# Interface mutations in a nanobody against a halobacterial output domain

The starting design is a 126-residue nanobody for which no reliable placement on the target is predicted. That target is a halobacterial output domain-containing protein from Halobacteria, possibly a single domain of it. All structures and effects on binding described here are computed estimates, presumably reasonable but never measured.

Target sequence: MTFNRETGTYWAEFDGCALQPAVAVVYAVAEASQTDPLSLPPLQSVLDAEALNALVETNKNSQSQTDITVSFEYADHHVVLKEHGRIVITPPSAENR

Starting nanobody: QVQLVESGGGLVQAGGSLRLSCAASGRTSGILFMGWFRQAPGKEREIVGAIARRGGAEYYADSVRGRVTISRDYAQNTVYLQMNSLKPEDTAVYYCAAIARRPGSSSYSGGYLHYWGQGTQVTVSS

A model of the two together, with the target as the first chain:
């Protein structure tokens, strides 16, 4: 996971983990915040896995070429989940001082 | 079982803004997300944005990211699409959609039910 100083964001990439994006998000946020993943709130409190699966299945219609970005707030971080296992995490700015 | 009524479409100049609304009735408890799709003449229907019923996660197509915001009104079961910096290529029929779990099955073992509004025309002039 890399930190981008120009944007103040963490960038992570997870190879072939399309089956478990929720796990990848929890671990990425835990690394960005330097906390134990078990101490983070449950991801399902902010991301309905059933809704995500329904949306992904709807978008997998082979006639659609539109990439989807999923964004949400989790553990005080702004999380953007992109295609191909890419995650962008913006830490809380209010506590940077 | 779920009826969707869109409003807010119309003609707008390039660079302008427009807000669409979609009211759901029929009150199915199985709705997983509501959102907006669009179809331009001669093109396939594509997602614009969606919001989950639980958790509030927002989903956007990359082609509109940063120019649209989806939101909901919890009291009215209504979803809004705010569109800014509109371009002529945004001209399309915009459809509200609700995607629900099929009754009597889990979301992982069956397909989903799709509910669609009749569509509202958005035309962006140059």
């Amino acid at each position: 996971m890399t930190f981008n100083r120009e944007t103040g964001t963490y960038w992570a990439e997870f190879d072939g983990c399309a089956l478990q994006p929720a796990v990848a998000v929890v671990y990425a946020v835990a690394e960005a915040s330097q906390t134990d993943p078990l101490s983070l709130p449950p991801l399902q409190s902010v991301l309905d896995a059933e809704a995500l699966n329904a949306l992904v299945e709807t978008n997998k219609n082979s006639q659609s070429q539109t990439d989807i970005t999923v964004s949400f707030e989790y553990a005080d971080h702004h999380v953007v989940l992109k295609e191909h296992g890419r995650i962008v995490i913006t830490p809380p700015s209010a506590e940077n001082r | 079982q779920v009826q969707l009524v869109e409003s807010g479409g119309g003609l707008v100049q390039a660079g302008g803004s427009l807000r669409l609304s979609c009211a759901a009735s029929g009150r199915t408890s199985g709705i997983l997300f509501m959102g907006w799709f669009r179809q331009a003449p001669g093109k396939e229907r594509e997602i614009v944005g969606a919001i989950a019923r639980r958790g509030g996660a927002e989903y956007y197509a990359d082609s509109v990211r940063g120019r649209v915001t989806i939101s909901r009104d919890y009291a009215q079961n209504t979803v809004y699409l705010q569109m800014n910096s509109l371009k002529p290529e945004d001209t399309a029929v915009y459809y509200c959609a609700a995607i629900a779990r099929r009754p009597g099955s889990s979301s992982y073992s069956g397909g989903y039910l799709h509910y669609w509004g009749q569509g509202t025309q958005v035309t962006v002039s140059s």

Residues are numbered sequentially along each chain, without an antibody numbering scheme, and all mutations are in the binder.

## 1. F33E/Y59H/S107E

Against the starting design, F33E/Y59H/S107E is predicted to bind worse. The mutant puts acids in CDR1 and CDR3 and a histidine in CDR2. Neither design has a dependable pose, so contacts cannot explain the difference, and the starting sequence is retained.

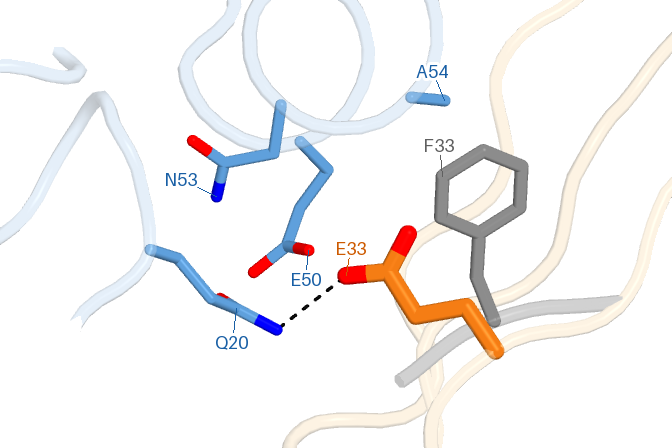
F33E with target Gln20, Glu50, Asn53 and Ala54, the old binder overlaid on the new pose (old side chain gray, new orange, target blue). Only one of the repeated predictions is pictured each time, with dashes for its possible hydrogen bonds; a bond that most other predictions lack is treated as absent in the text.

## 2. F33I/Y59L/S107N

Put simply, F33I/Y59L/S107N is expected to make the nanobody bind more tightly, and it becomes the best design so far. A defined pose emerges, with Ile33 against target Ala51 and Leu55, and Leu59 against target Leu55, Ile68 and Val70. Binder Asn107 makes no lasting contact. Aliphatic side chains may fit this hydrophobic surface between helix and strand better than the original rings, although no mutation is tested alone.

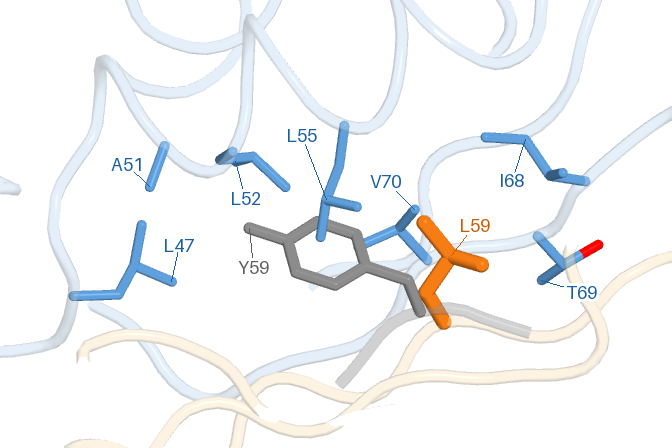
Y59L with target residues including Leu55, Ile68 and Val70.

## 3. I33A/Y108D

The binder is altered by I33A/Y108D, which tightens its predicted grip, and both mutations are kept. Ala33 still meets target Leu55 but no longer reaches Ala51. In CDR3, Asp108 gives up the tyrosine's packing against target Glu50, while framework Arg65 gains a hydrogen bond to target Thr69. Smaller side chains may let the nanobody settle more favorably.

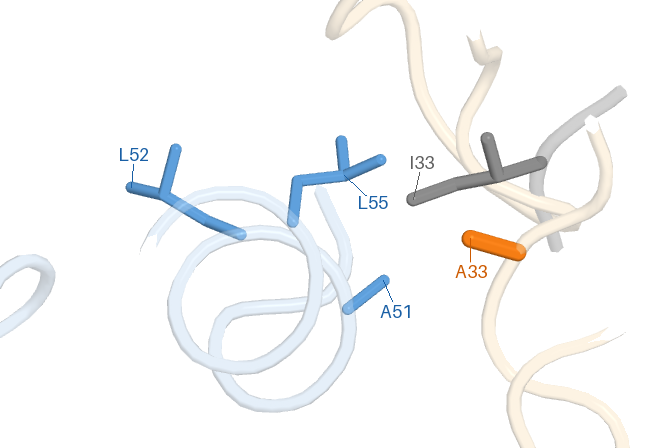
I33A beside target Ala51, Leu52 and Leu55.

## 4. L59Y/H114L

For L59Y/H114L, the finding is that predicted binding deteriorates sharply. Leu59 had rested on three hydrophobic target residues, whereas CDR3 His114 only grazed target Thr58. The mutant can no longer be placed reliably. Tyrosine, larger and more polar than leucine, is the likelier cause.

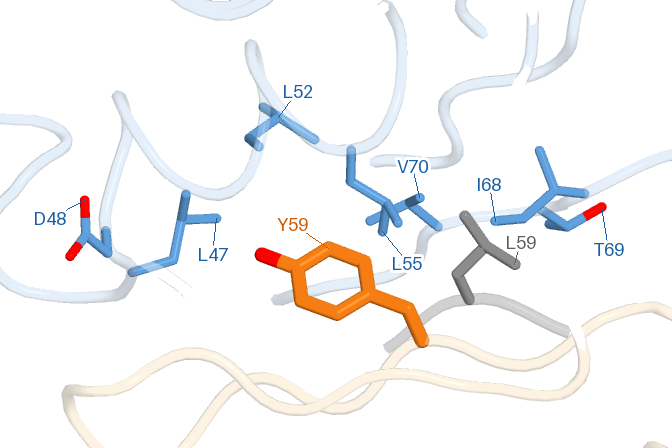
L59Y near target Leu52, Leu55, Ile68 and Val70.

## 5. L59V/Y112L

As far as modelled binding goes, L59V/Y112L is about neutral, and it is not adopted. Val59 keeps target Ile68 and Val70 and exchanges Leu55 for Leu52. In CDR3, Tyr112 had lain against target Ala54 and Glu57, while Leu112 merely brushes Glu50 and Ala54. Binder Arg65 loses its hydrogen bond. Neither that bond nor the ring at 112 appears indispensable.

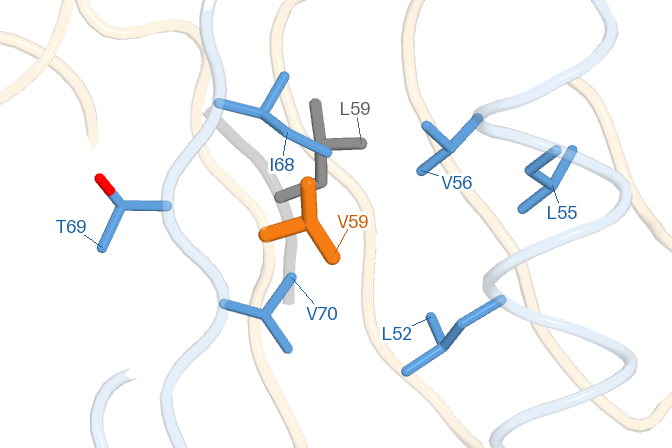
L59V among target Leu52, Leu55, Ile68 and Val70.

## 6. E58Y/Y112H

E58Y/Y112H is predicted to be a probably neutral change, leaving the best design so far in place. CDR2 residue 58 keeps its main-chain hydrogen bond with target Ser71, which requires no particular side chain, and the tyrosine adds packing there. His112 trades the old ring's contacts for a hydrogen bond to target Glu50, and binder Phe37 reaches target Thr58, with no evident net benefit.

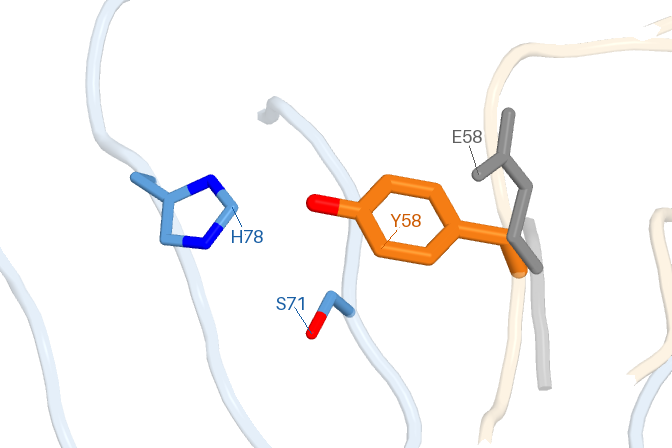
E58Y with target Ser71 and His78.

## 7. G56R/L59Y

Compared with the best design so far, G56R/L59Y is computed to bind far worse. CDR2 Gly56 had skimmed target Val46, Leu47, Ser71 and Phe72, and Leu59 had occupied the hydrophobic patch. No trustworthy pose remains. Since mutant 4 also carries Tyr59 and loses its pose, little can be concluded about Arg56.

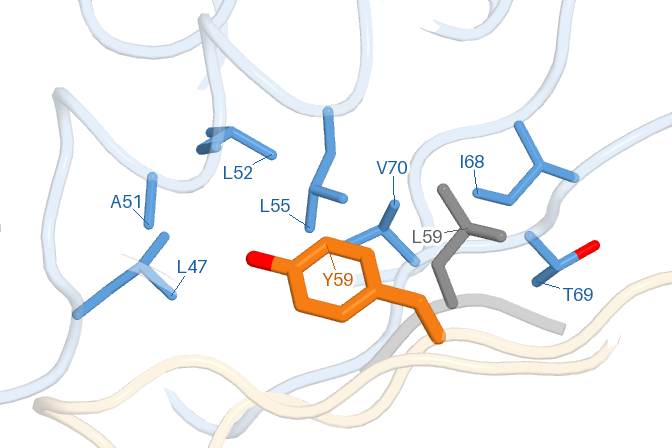
L59Y alongside target Ala51, Leu55, Ile68 and Val70.

## 8. A33S/G55R

In short, A33S/G55R is expected to make the nanobody hold less tightly. Ser33 retains target Leu55 and adds a hydrogen bond to Thr58. In CDR2, Arg55 packs against target Val46 and Leu47, which glycine scarcely reached, and bonds to the Ser45 backbone. The framework gains some packing but loses the Arg65 hydrogen bond. The cost may lie in burying a hydroxyl or sacrificing glycine's backbone freedom.

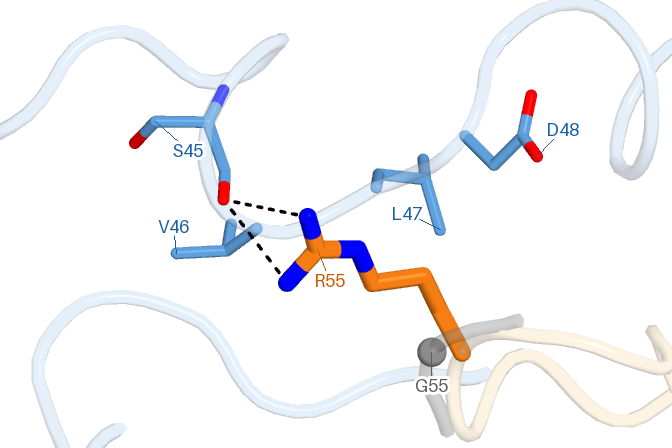
G55R beside target Ser45, Val46, Leu47 and Asp48.

## 9. E58S/L59V/Y112F

Introducing E58S/L59V/Y112F loosens the modelled grip. Ser58 adds a second hydrogen bond to target Ser71, and Phe112 keeps target Ala54 while shifting from Glu57 to Glu50. Val59 loses target Leu55, this time without gaining Leu52. Thinner coverage of the patch could matter, but binder Ile99 picks up target Leu55 and framework packing grows, so the contacts give no clear explanation.

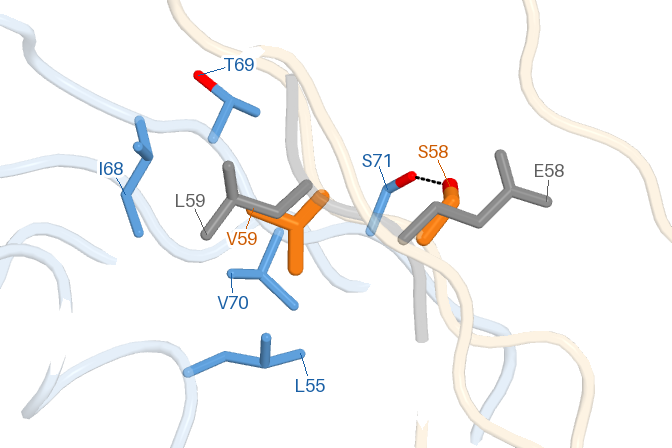
L59V and E58S with target Leu55, Ile68, Val70 and Ser71.

## 10. A57P/S109T

With A57P/S109T, predicted binding improves, and the pair is carried forward. CDR2 Ala57 had touched only target Phe72, whereas Pro57 also reaches Leu47 and Leu52. CDR3 residue 109 has no persistent contact in either form. Proline plausibly extends the hydrophobic interface while stiffening the loop, though its effect is not isolated.

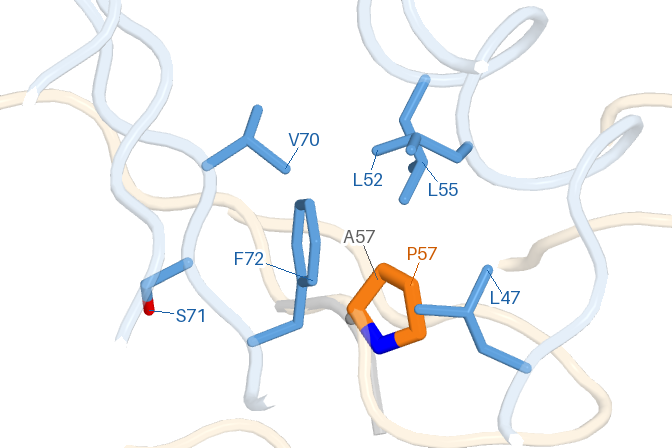
A57P with target residues including Leu47, Leu52 and Phe72.

## 11. L32F/R101N

For computed binding, L32F/R101N is detrimental. CDR3 Arg101 had formed a salt bridge with target Glu50, to which Asn101 offers only a neutral hydrogen bond. In CDR1, Phe32 keeps target Ala51 and Ala54 but loses leucine's contact with Glu50. Both mutations thus reduce engagement of one glutamate, a plausible cause alongside lost contacts at binder Ala33 and Arg65.

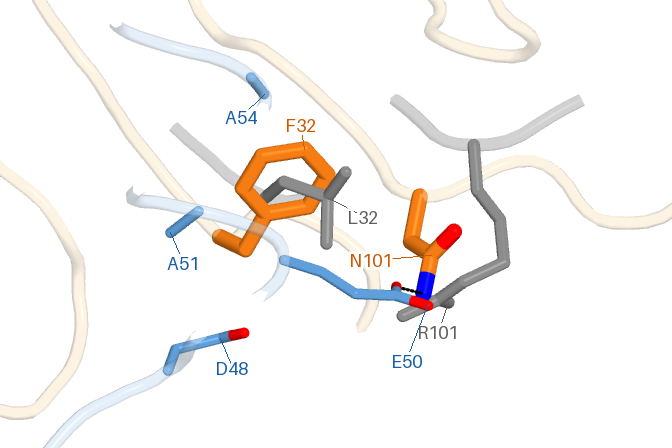
L32F and R101N near target Asp48, Glu50, Ala51 and Ala54.

## 12. I51W/I99F/R101H

By prediction, I51W/I99F/R101H is probably a much worse binder. CDR2 Trp51 only grazes target Leu55 and CDR3 Phe99 rests on target Thr58, as the isoleucines did. His101, however, loses target Glu50. Framework hydrogen bonds to target Thr66 and Thr69 also disappear, although binder Arg53 gains a salt bridge to target Asp48. The missing charge at 101 and the added bulk may both contribute.

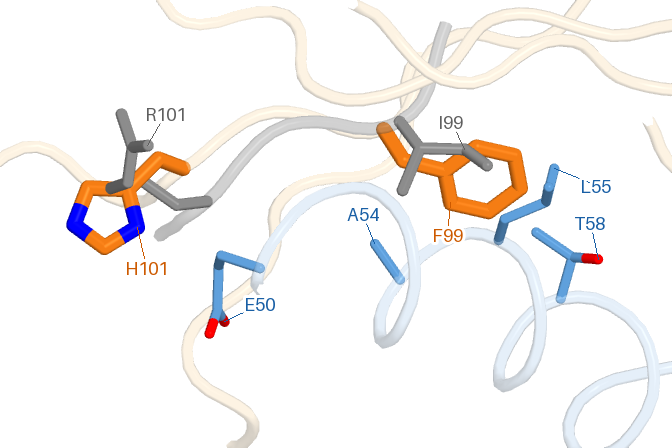
I99F and R101H with target Glu50, Ala54, Leu55 and Thr58.

## 13. G56K

Set against the best design so far, G56K is predicted to bind far better, and it is kept. Where glycine made only glancing contacts, Lys56 packs against target Leu47 and forms a main-chain hydrogen bond with Asp48. Binder Asp62 gains a salt bridge to target Lys82, and Pro57 moves from target Phe72 to Val70, among other shifts. This single mutation owns the gain, which seems to arise from lysine's aliphatic stem and a repositioned backbone, since its charge finds no direct partner.

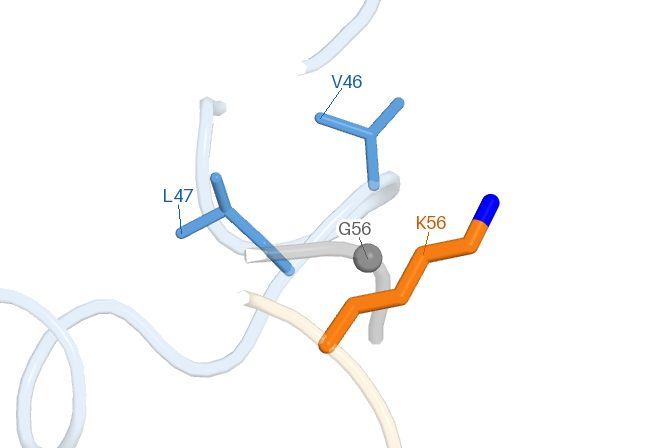
G56K beside target Val46 and Leu47.

## 14. P57V/T109L

Put plainly, P57V/T109L is expected to make binding much weaker. Val57 keeps target Leu47 but trades Leu52 and Val70 for Phe72, while residue 109 remains unengaged. Binder Glu58 regains its backbone bond to target Ser71, but Lys56 loses both its contacts. This suggests that proline holds its neighbour in position.

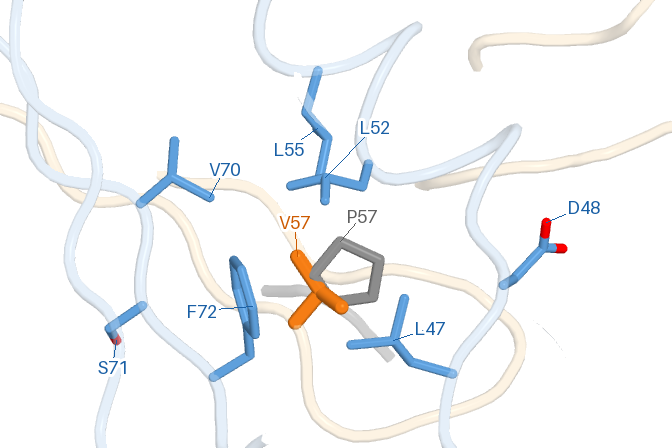
P57V among target Leu47, Leu52, Val70 and Phe72.

## 15. L59I/T109S

Altering the binder by L59I/T109S greatly loosens its predicted grip. Ile59 meets the same three target residues as leucine, residue 109 still has no stable contact, and only the packing of Pro57 against target Leu47 is lost. These contacts hardly explain so large a drop. Side-chain shape at 59 may matter, but valine, also β-branched, is tolerated in mutant 5, and an indirect role for Thr109 remains possible.

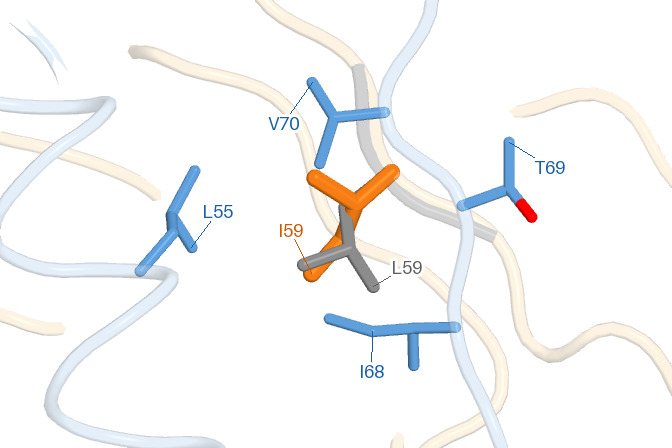
L59I with target Leu55, Ile68, Thr69 and Val70.

## 16. N107T

The result for N107T is that modelled binding holds roughly steady, and Asn107 stays. Asparagine has no regular partner, and threonine only brushes target Gln20 and Glu50, as might be expected at the edge of an interface.

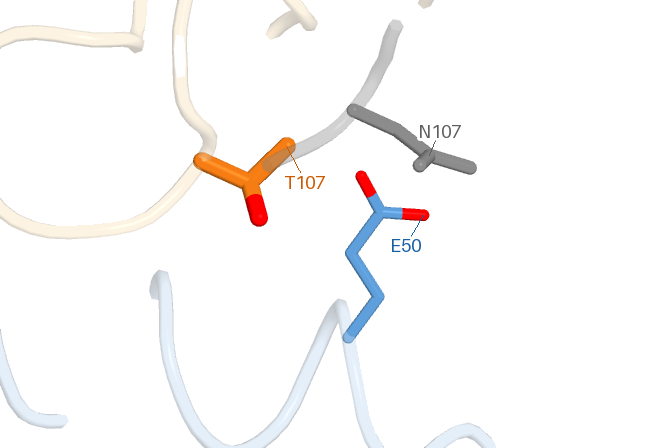
N107T near target Glu50, with the old binder overlaid on the new pose.

## 17. L59Y/D108Y

In terms of predicted binding, L59Y/D108Y is severely detrimental. Restoring these two original tyrosines leaves no credible pose. Binder Asp108 had no steady partner while Leu59 sat in the hydrophobic patch, so suspicion again falls on Tyr59, here even with Lys56 and Pro57 present.

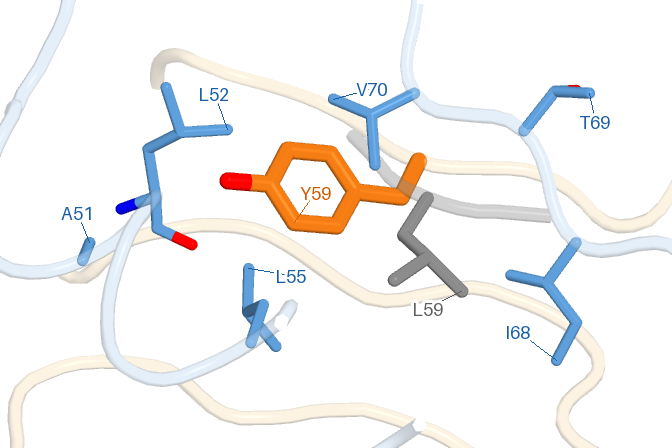
L59Y with target residues including Leu52, Leu55, Ile68 and Val70.

## 18. N107R/H114N

N107R/H114N is probably neutral for computed binding and is not retained. Residue 107 still makes no sustained contact. His114 had packed against target Thr58, which Asn114 scarcely reaches, and binder Ile99 loses target Leu55. These contacts appear to count for little.

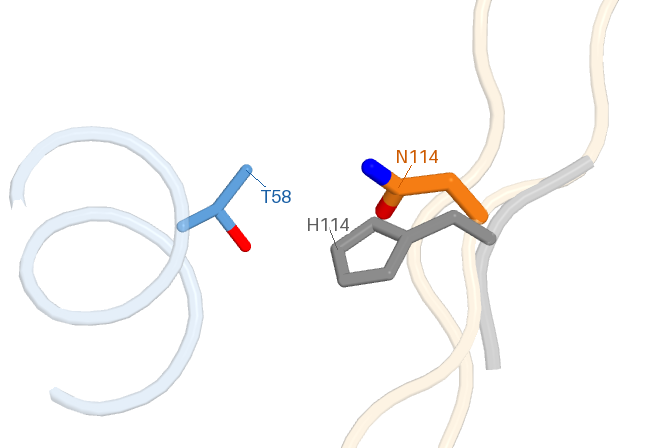
H114N beside target Thr58.

## The final design and the target's preferences

The best design overall is mutant 13, which differs from the start by F33A/G56K/A57P/Y59L/S107N/Y108D/S109T. It is predicted to bind far better than the starting nanobody, through a confidently modelled interface.

Final nanobody: QVQLVESGGGLVQAGGSLRLSCAASGRTSGILAMGWFRQAPGKEREIVGAIARRGKPELYADSVRGRVTISRDYAQNTVYLQMNSLKPEDTAVYYCAAIARRPGSSNDTGGYLHYWGQGTQVTVSS

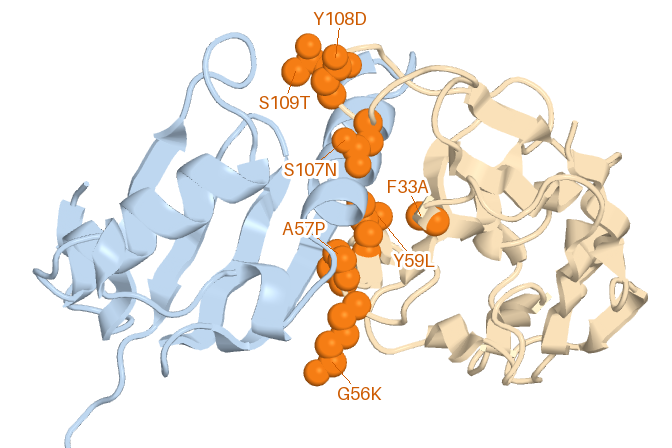
The final complex, with the target pale blue, the binder pale orange and side chains that differ from the start as orange spheres.

The predictions favor a binder whose CDR2 covers the target's hydrophobic Leu47, Leu52, Leu55, Ile68 and Val70. Lysine at 56 has the only isolated benefit, while combined mutations support a rigid proline at 57 and leucine at 59. Around this core, they favor a small nonpolar residue at 33 and arginine at 101, opposite target Glu50. Framework Tyr60, Asp62 and Arg65 complete the interface through polar contacts with target Asp67, Thr69 and Lys82. Binder positions 107 and 114, and in some combinations 58 and 112, tolerate change.

The predictions most consistently disfavor tyrosine at 59, which never accompanies a reliable pose. Less directly, they argue against isoleucine at 59, replacing Pro57, removing the charge at 101, and adding aromatic bulk at 32, 51 or 99.